The target was a response regulator receiver protein from Desulfobulbaceae, possibly just one domain of it: MEKKQRGFKVLLVDDEDIFREATARQLTVRGFVVLTAASGEEALTVVSSDPPEVVVLDQEMPGLHGSDTFVEIKKINPLIEVIMLTGNTSVDNAIELMRLGTFDYLMKPINIDELLYKIEDAYTRKKLNEKQQRETGQEKPMRA

The starting design was a minibinder of 78 residues: SMLIDFLEDMRPKVMAGDVKSEAGEIADKQMYRFLKYLRYLLNQNGELSEDDKEGLRMIEALRAILEEIERERERIRQ

Co-folded model of the target and the binder:
């Protein structure tokens, strides 16, 4: 087991300064290379200029909403994995996130150990998807 | 309801899965995890409408199919 599996780039997008800064510190202490954005618009700039492997994206932000930010990130780079943070516990919201193609969700308030697991799991999926895309030379079929 | 419509849309995708491909395996696992999450959300409030009850039955049926597909993948790997 390699101890370096956390040395990859994670972008944390959240408009609440205290939460964003505290969470970024927690992830940094645990070995991730952490980038931050305070808005969806800033997140798109970071994704274009310094692409992360995984984005942790707050759904409810002023300005460019998290769901719209997700769509724009996928237009820029469909291989970036996104974990959506949501405070909305409705089944309808969960279905809408799934139909957008979000692969992972995390309910607020955030448990940092669960977030770490989700980030590592997302990175593993990204690497499997990248290998698969190289081997098939095709777009991945959508089944959900 | 949105729940029932979503589950009806998911059923043919579950049935069409490619047991041998890695892409199919990834998609099946994503659907399975999502069905578990929907079950969790439906049970959070403790009060279920008739559509919620039907949705839970559909969720369990779909999960059972995905579990059988995974067992078949394990047999093929051996």
């Amino acid at each position: 087991m390699e101890k370096k599996q956390r040395g990859f780039k994670v972008l944390l997008v959240d408009d609440e300064d205290i939460f964003r800064e505290a969470t970024a510190r927690q992830l940094t202490v645990r070995g991730f290379v952490v980038l931050t954005a305070a808005s969806g618009e800033e997140a798109l700039t970071v994704v274009s200029s310094d692409p992360p492997e995984v984005v942790v994206l707050d759904q409810e932000m002023p300005g460019l909403h998290g769901s719209d930010t997700f769509v724009e990130i996928k237009k820029i780079n469909p291989l970036i994995e996104v974990i959506m943070l949501t405070g909305n516990t409705s089944v309808d919201n969960a279905i809408e996130l799934m139909r957008l193609g979000t692969f992972d969700y995390l309910m607020k308030p955030i448990n940092i150990d669960e977030l770490l697991y989700k980030i590592e799991d997302a990175y593993t999926r990204k690497k499997l998807n990248e290998k698969q895309q190289r081997e098939t030379g095709q777009e991945k079929p959508m089944r959900a | 309801s949105m729940l029932i419509d979503f589950l009806e849309d998911m059923r043919p995708k579950v049935m069409a899965g490619d047991v041998k491909s890695e892409a199919g395996e990834i998609a099946d696992k994503q659907m399975y995890r999502f069905l578990k999450y929907l079950r969790y959300l439906l049970n959070q409030n403790g009060e279920l409408s008739e559509d919620d009850k039907e949705g839970l039955r559909m969720i369990e049926a779909l999960r059972a199919i995905l579990e059988e597909i995974e067992r078949e993948r394990e047999r093929i790997r051996q």

The site centred on a target helix bearing Val91, Ala94, Ile95 and Met98, with Phe103, Tyr105 and Met107 on the loop and strand that followed. The binder's first helix met this hydrophobic surface through Met2, Leu3 and Phe6, while its Asp9 formed a salt bridge with target Arg99. Its second helix contributed Gln30, Phe34, Tyr37, Leu41 and Leu42.

Every structure and binding effect I describe was computed rather than measured. Each mutant was made from the best design so far, which I call the reference, and all substitutions were in the binder.

Carrying p.Ile26Tyr, the binder was predicted to bind like the reference. Ile26, on the second helix, had no lasting contact with the target, and tyrosine only grazed target Arg125. The larger ring apparently found little to hold, and it was not kept.

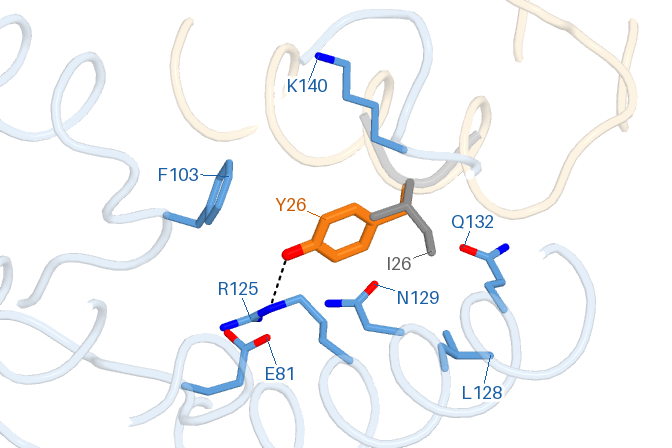
The p.Ile26Tyr substitution, with the old side chain in gray, the new one in orange, and target residues including Phe103, Arg125 and Leu128 in blue. Throughout, dashed lines are the polar contacts of just the one model drawn; a bond that most other predictions lack is treated as absent in the text.

The way I read the prediction, p.Gly17Trp was a non-event for binding. Neither glycine nor tryptophan engaged the target from this binder loop. A big hydrophobic side chain generally needs a surface to bury itself against. The reference stayed.

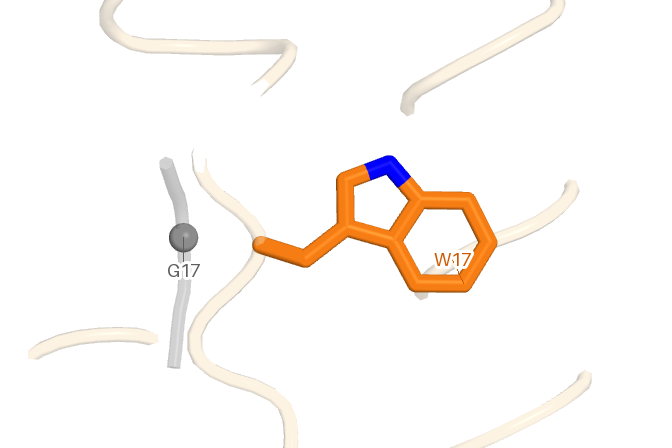
The p.Gly17Trp substitution, with the old binder laid onto the new pose and no target residue near enough to draw.

Consider p.Lys13Arg with p.Arg33Trp, which together tended to leave predicted binding alone. Position 13, on the first helix, made no regular contact with either side chain. On the second helix, Arg33 had brushed target Asp121, whereas tryptophan lay against target Tyr105 and Lys118. The new packing brought the pair no evident benefit, and neither substitution went forward.

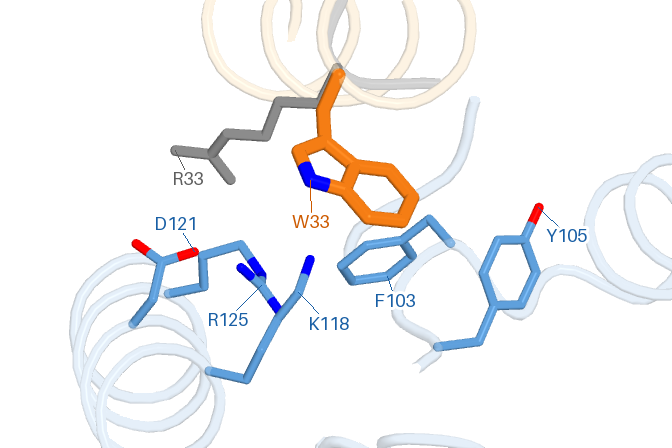
The p.Arg33Trp substitution beside target Phe103, Tyr105, Lys118, Asp121 and Arg125.

Against the reference, the p.Leu42Tyr mutant lost heavily on predicted affinity. Leu42, on the second helix, had rested on target Val91. With tyrosine, the binder could not be placed reliably, so I had no new contacts to examine. My inference was that a long ring with a polar tip fitted poorly where two aliphatic side chains had met.

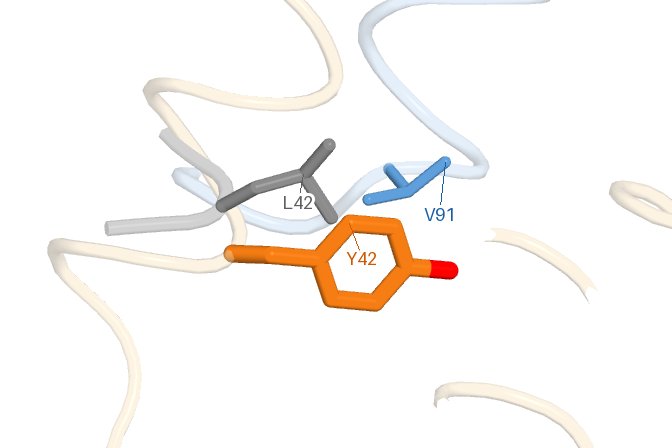
The p.Leu42Tyr substitution beside target Val91.

Relative to the reference, p.Tyr37Lys with p.Gly46Lys was predicted to bind better. Binder Tyr37 had leaned on target Ala94, Tyr105 and Met107. Lysine still lay against Tyr105, but also hydrogen-bonded to its backbone. The binder shifted, and its Leu41 gained contact with target Met107. Position 46, in a binder loop, had no stable contact before or after.

I suspected Lys37, whose flexible chain could deliver a hydrogen-bond donor to the target strand, but neither substitution was tested alone. Both went into the new reference.

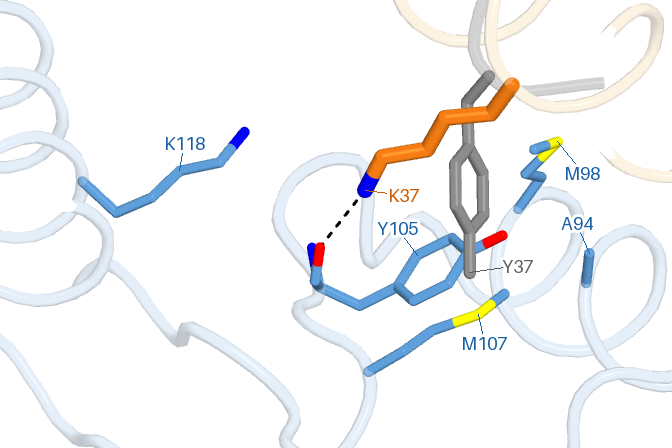
The p.Tyr37Lys substitution among target Ala94, Met98, Tyr105, Met107 and Lys118.

Carrying p.Asp9Glu, the binder was expected to bind much as the reference did. The salt bridge from the first helix to target Arg99 survived, and binder Met31 picked up contact with target Met98. Arginine's flexibility presumably accommodated either length of acid. Asp9 stayed.

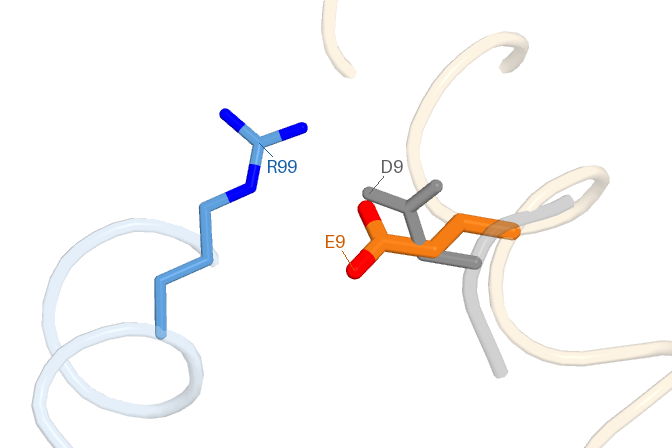
The p.Asp9Glu substitution beside target Arg99.

The way I saw it, p.Leu41Met was a loss for predicted binding. From the second helix, leucine had touched target Val91 and Met107. Methionine kept both and reached target Ser90 and Ala94 too, so the contacts did not explain the result. Perhaps the more flexible chain cost more to hold still. Leucine was retained.

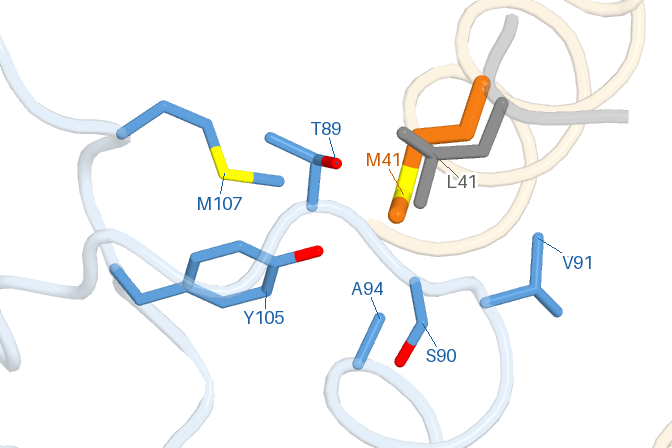
The p.Leu41Met substitution among target residues including Ser90, Val91, Ala94 and Met107.

Consider p.Asp5Tyr with p.Phe6Val, which sharply worsened computed binding. On the first helix, Asp5 had only skimmed target Arg99, but Phe6 had covered target Ile95, Met98 and Arg99. The mutant gave no trustworthy arrangement of the complex. Losing the broad ring seemed the likelier cause, although I could not separate it from the added tyrosine.

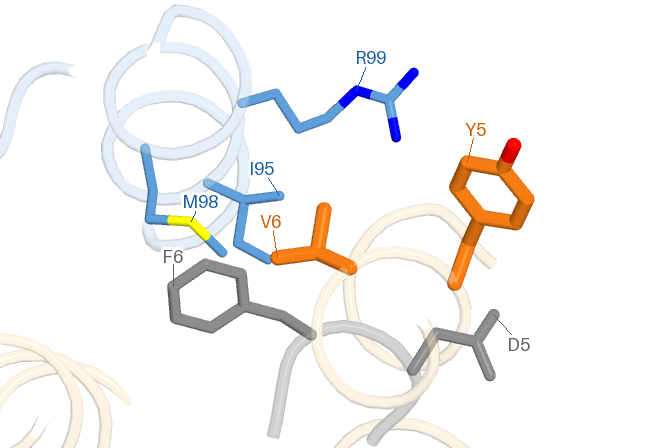
The p.Phe6Val and p.Asp5Tyr substitutions beside target Ile95, Met98 and Arg99.

Against the reference, the mutant with p.Asp9Ile and p.Leu41Phe lost badly on modelled affinity, and its position on the target was uncertain. Isoleucine could not replace the binder's salt bridge to target Arg99, and phenylalanine may have crowded the spot where leucine had met target Val91 and Met107. Either or both could have mattered, and both were dropped.

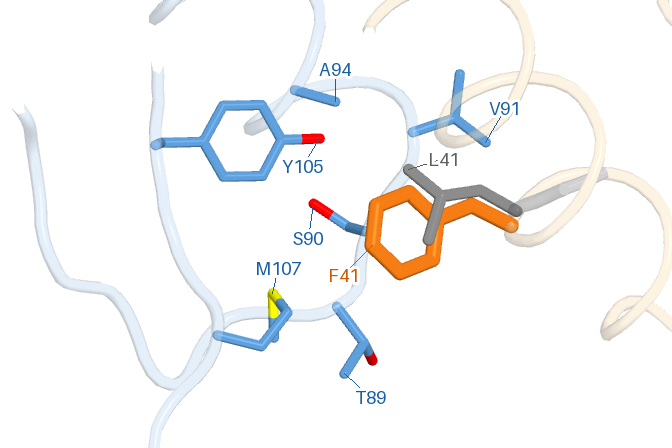
The p.Leu41Phe substitution among target residues including Val91, Ala94, Tyr105 and Met107.

Relative to the reference, p.Met2Arg was expected to bind worse. Met2, at the start of the first helix, had lain across target Asp92, Ile95 and Glu96. Arginine made only glancing contact with Asp92 and Ile95. The nearby acids might have looked inviting, but no salt bridge appeared, and I inferred that packing had been given up for nothing. Methionine remained.

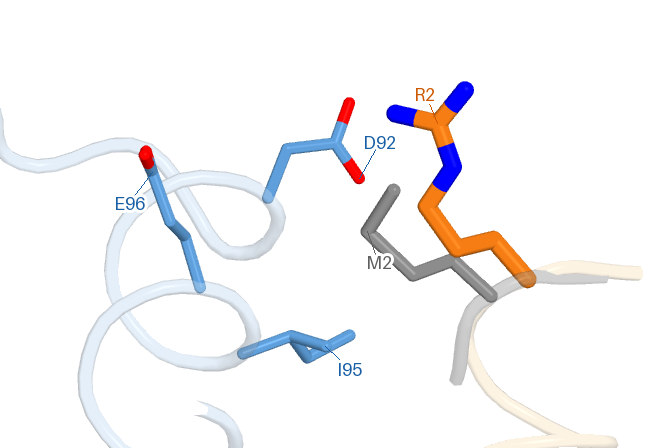
The p.Met2Arg substitution beside target Asp92, Ile95 and Glu96.

Carrying p.Ile26Tyr and p.Lys37Trp, the binder was predicted to bind worse than the reference. Binder Ile26 by now rested on target Arg125, and tyrosine met target Met142 instead. Trp37 contacted target Ala94, Tyr105 and Met107, as the original tyrosine had, and the backbone hydrogen bond disappeared. Binder Leu41 lost target Met107, while binder Leu3 gained target Val91.

Tyr26 had been neutral alone, albeit in the earlier pose, so I leaned toward blaming the loss of lysine. Neither substitution was kept.

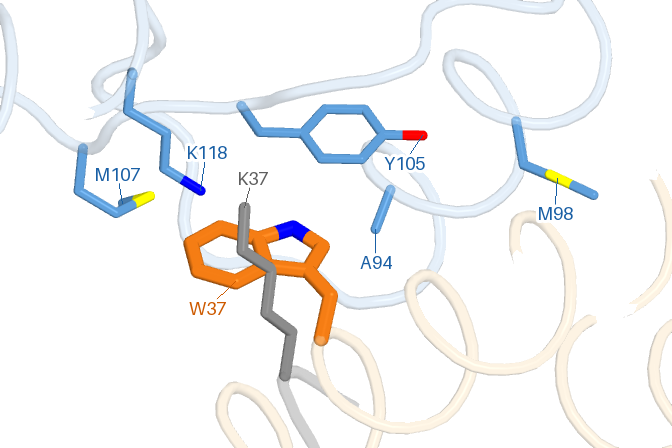
The p.Lys37Trp substitution among target Ala94, Met98, Tyr105, Met107 and Lys118.

As I saw it, p.Phe34Ile with p.Lys37Met was a large loss for predicted binding. On the second helix, Phe34 had touched target Met98, and Lys37 had bonded to the backbone of target Tyr105. No dependable pose emerged for the mutant. Methionine's side chain could not donate that hydrogen bond, which offered one explanation, but isoleucine might also have contributed.

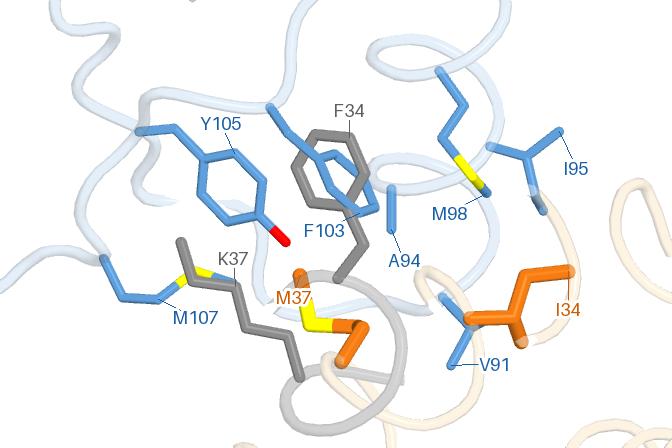
The p.Lys37Met and p.Phe34Ile substitutions among target residues including Ile95, Met98, Phe103 and Tyr105.

Consider p.Phe34Asn, which greatly improved predicted binding. Asparagine touched target Met98, as phenylalanine had, and the telling differences lay a helical turn away. Binder Gln30 exchanged its packing against target Phe103 for hydrogen bonds to that residue's backbone and to target Arg125. Binder Glu22 also came near target Glu135, a potentially repulsive pairing.

I inferred that a compact, polar residue let the second helix settle where Gln30 could form those bonds. Smaller size alone was not shown to suffice, since isoleucine had appeared only in a double mutant that fared poorly. Asn34 joined the reference.

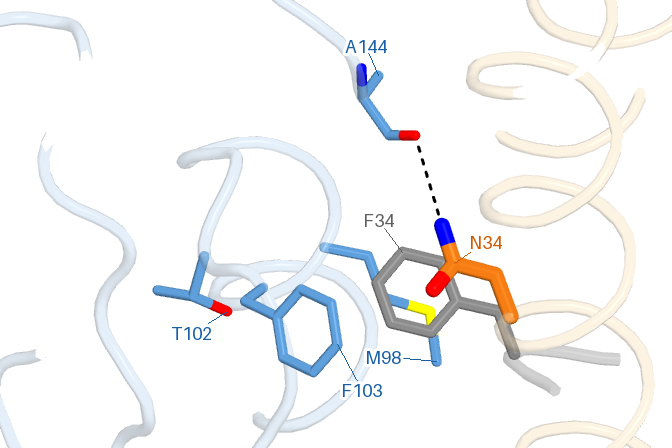
The p.Phe34Asn substitution beside target Met98, Thr102, Phe103 and Ala144.

Against this reference, the p.Ala61Glu mutant roughly tied on predicted affinity. Neither residue engaged the target from the binder's third helix. Binder Glu22 no longer sat close to target Glu135, but that brought no clear benefit, and the substitution was left behind.

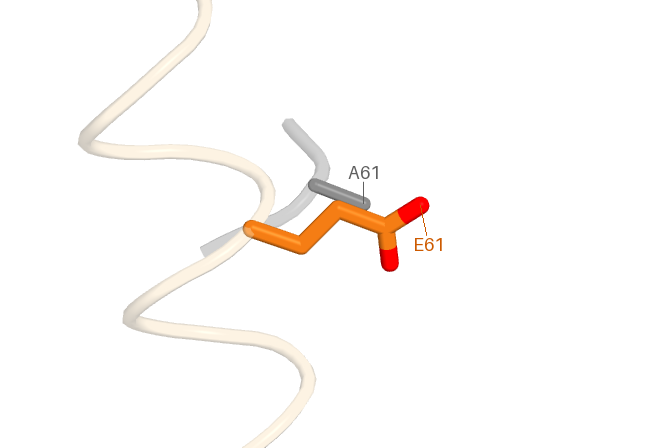
The p.Ala61Glu substitution, with no target residue near enough to draw.

Relative to the reference, p.Asp9Glu with p.Lys13Gln was predicted to bind about the same. Glutamate again preserved the salt bridge to target Arg99, and binder position 13 still had no regular partner. The acid's length seemed to matter little, and the reference stood.

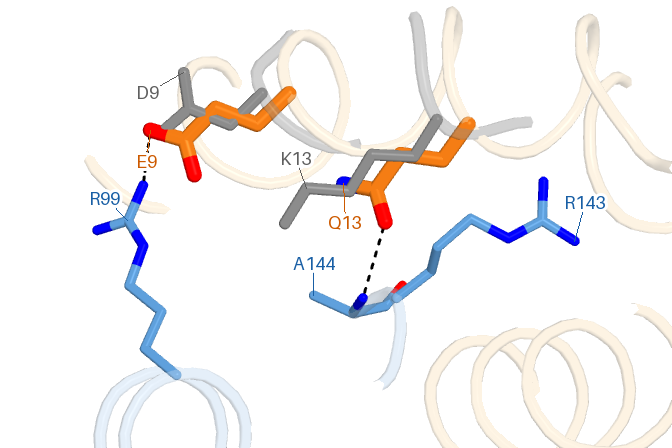
The p.Asp9Glu and p.Lys13Gln substitutions with target Arg99, Arg143 and Ala144.

Carrying p.Phe6Asp, the binder was expected to bind far worse than the reference. The ring had spanned target Ile95, Met98 and Arg99, and with aspartate no convincing complex was found. Even with an arginine nearby, putting a short, charged group against hydrophobic side chains probably sacrificed both packing and hydration.

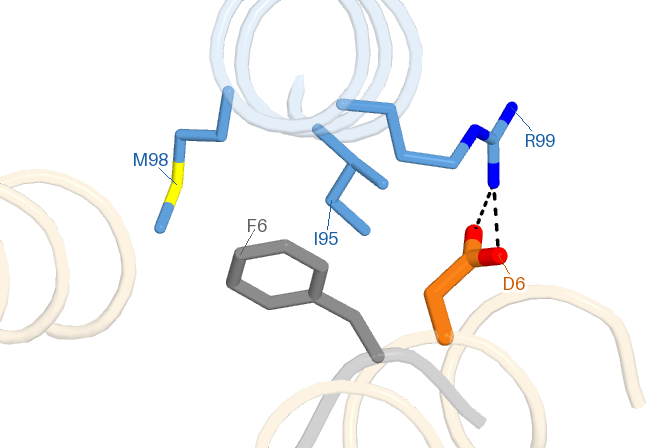
The p.Phe6Asp substitution beside target Ile95, Met98 and Arg99.

To my eye, p.Leu38Phe was a major loss for computed binding. Leu38, on the second helix, had touched target Met98, and phenylalanine added target Val91 and Ile95. Elsewhere, binder Met2 lost target Glu96, binder Arg33 lost target Phe103, and binder Glu22 parted from target Glu135. I suspected that the ring acted as a wedge, gaining local contact while disturbing the wider fit. Leucine stayed.

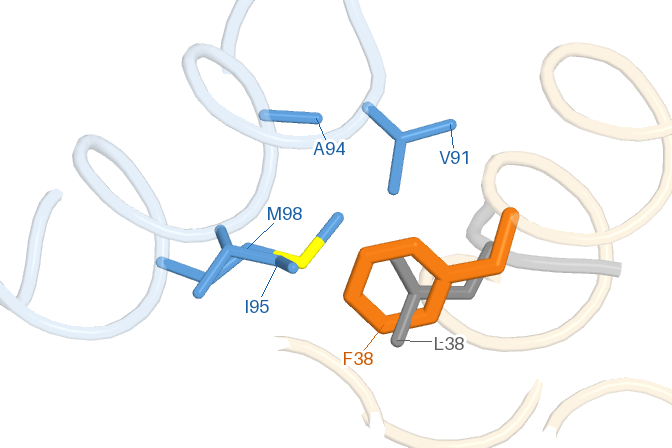
The p.Leu38Phe substitution among target Val91, Ala94, Ile95 and Met98.

Consider p.Phe6Asn, which severely weakened predicted binding. Without the ring against target Ile95, Met98 and Arg99, the binder again had no reliable placement. Asparagine carried no charge, so aspartate's charge was unlikely to have been the whole problem. What both lacked was a broad hydrophobic surface.

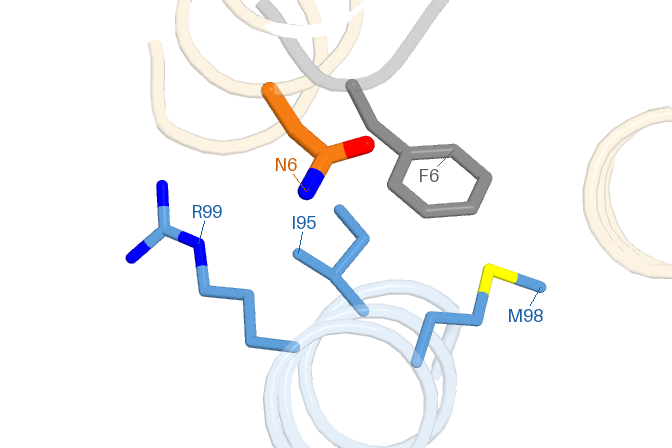
The p.Phe6Asn substitution beside target Ile95, Met98 and Arg99.

Against the reference, the p.Phe6Ile mutant lost on predicted affinity. Isoleucine still reached target Ile95, Met98 and Arg99, but the second helix's contacts changed. Binder Arg33 left target Phe103 and Arg125 for the vicinity of another positive residue, target Lys118. Binder Glu22 traded target Glu135 for Leu128, and binder Leu41 gained target Thr89. Isoleucine seemed to replace the ring only in part, though better than the polar residues or, in its double mutant, the smaller valine. It was not kept.

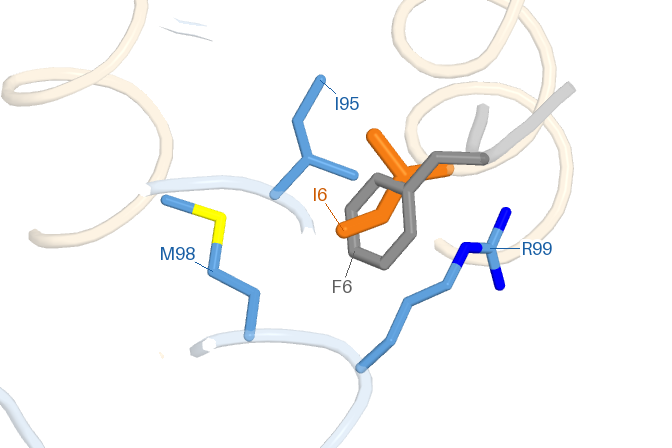
The p.Phe6Ile substitution beside target Ile95, Met98 and Arg99.

The best design overall carried p.Phe34Asn, p.Tyr37Lys and p.Gly46Lys. Its interface was modelled with confidence, and it was predicted to bind far better than the start.

Its sequence was: SMLIDFLEDMRPKVMAGDVKSEAGEIADKQMYRNLKKLRYLLNQNKELSEDDKEGLRMIEALRAILEEIERERERIRQ

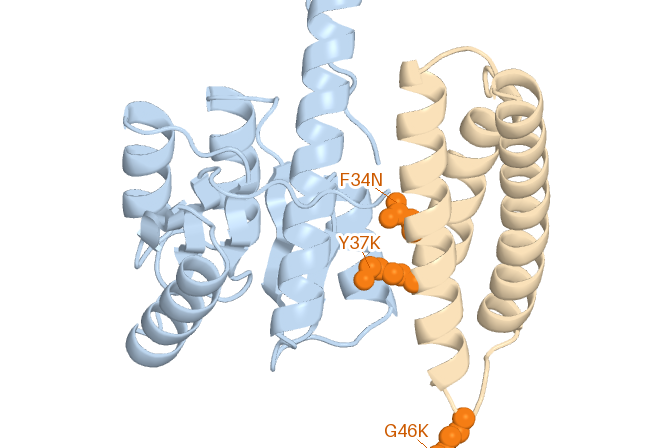
The whole final complex, with the target in pale blue, the binder in pale orange, and side chains that differ from the start as orange spheres.

So what did this target want from a binder? Over its hydrophobic surface, the predictions favored an aromatic ring at binder position 6, methionine at 2, and leucines at 38, 41 and 42. Beside target Arg99, either acid served at binder position 9.

Along the target's loop and strand, they favored polar side chains able to reach the backbone: binder Gln30 to target Phe103, and binder Lys37 to target Tyr105, with the compact Asn34 between them. Substitutions without firm target contact, as at binder positions 17 and 61, offered little on their own.

The predictions argued against shrinking binder Phe6 or making it polar, putting arginine in place of Met2, or trading Lys37 for a hydrophobic residue, although the evidence at 37 came from double mutants. They also argued against replacing the interface leucines with rings or, at 41, with methionine, even when the newcomer touched more of the target.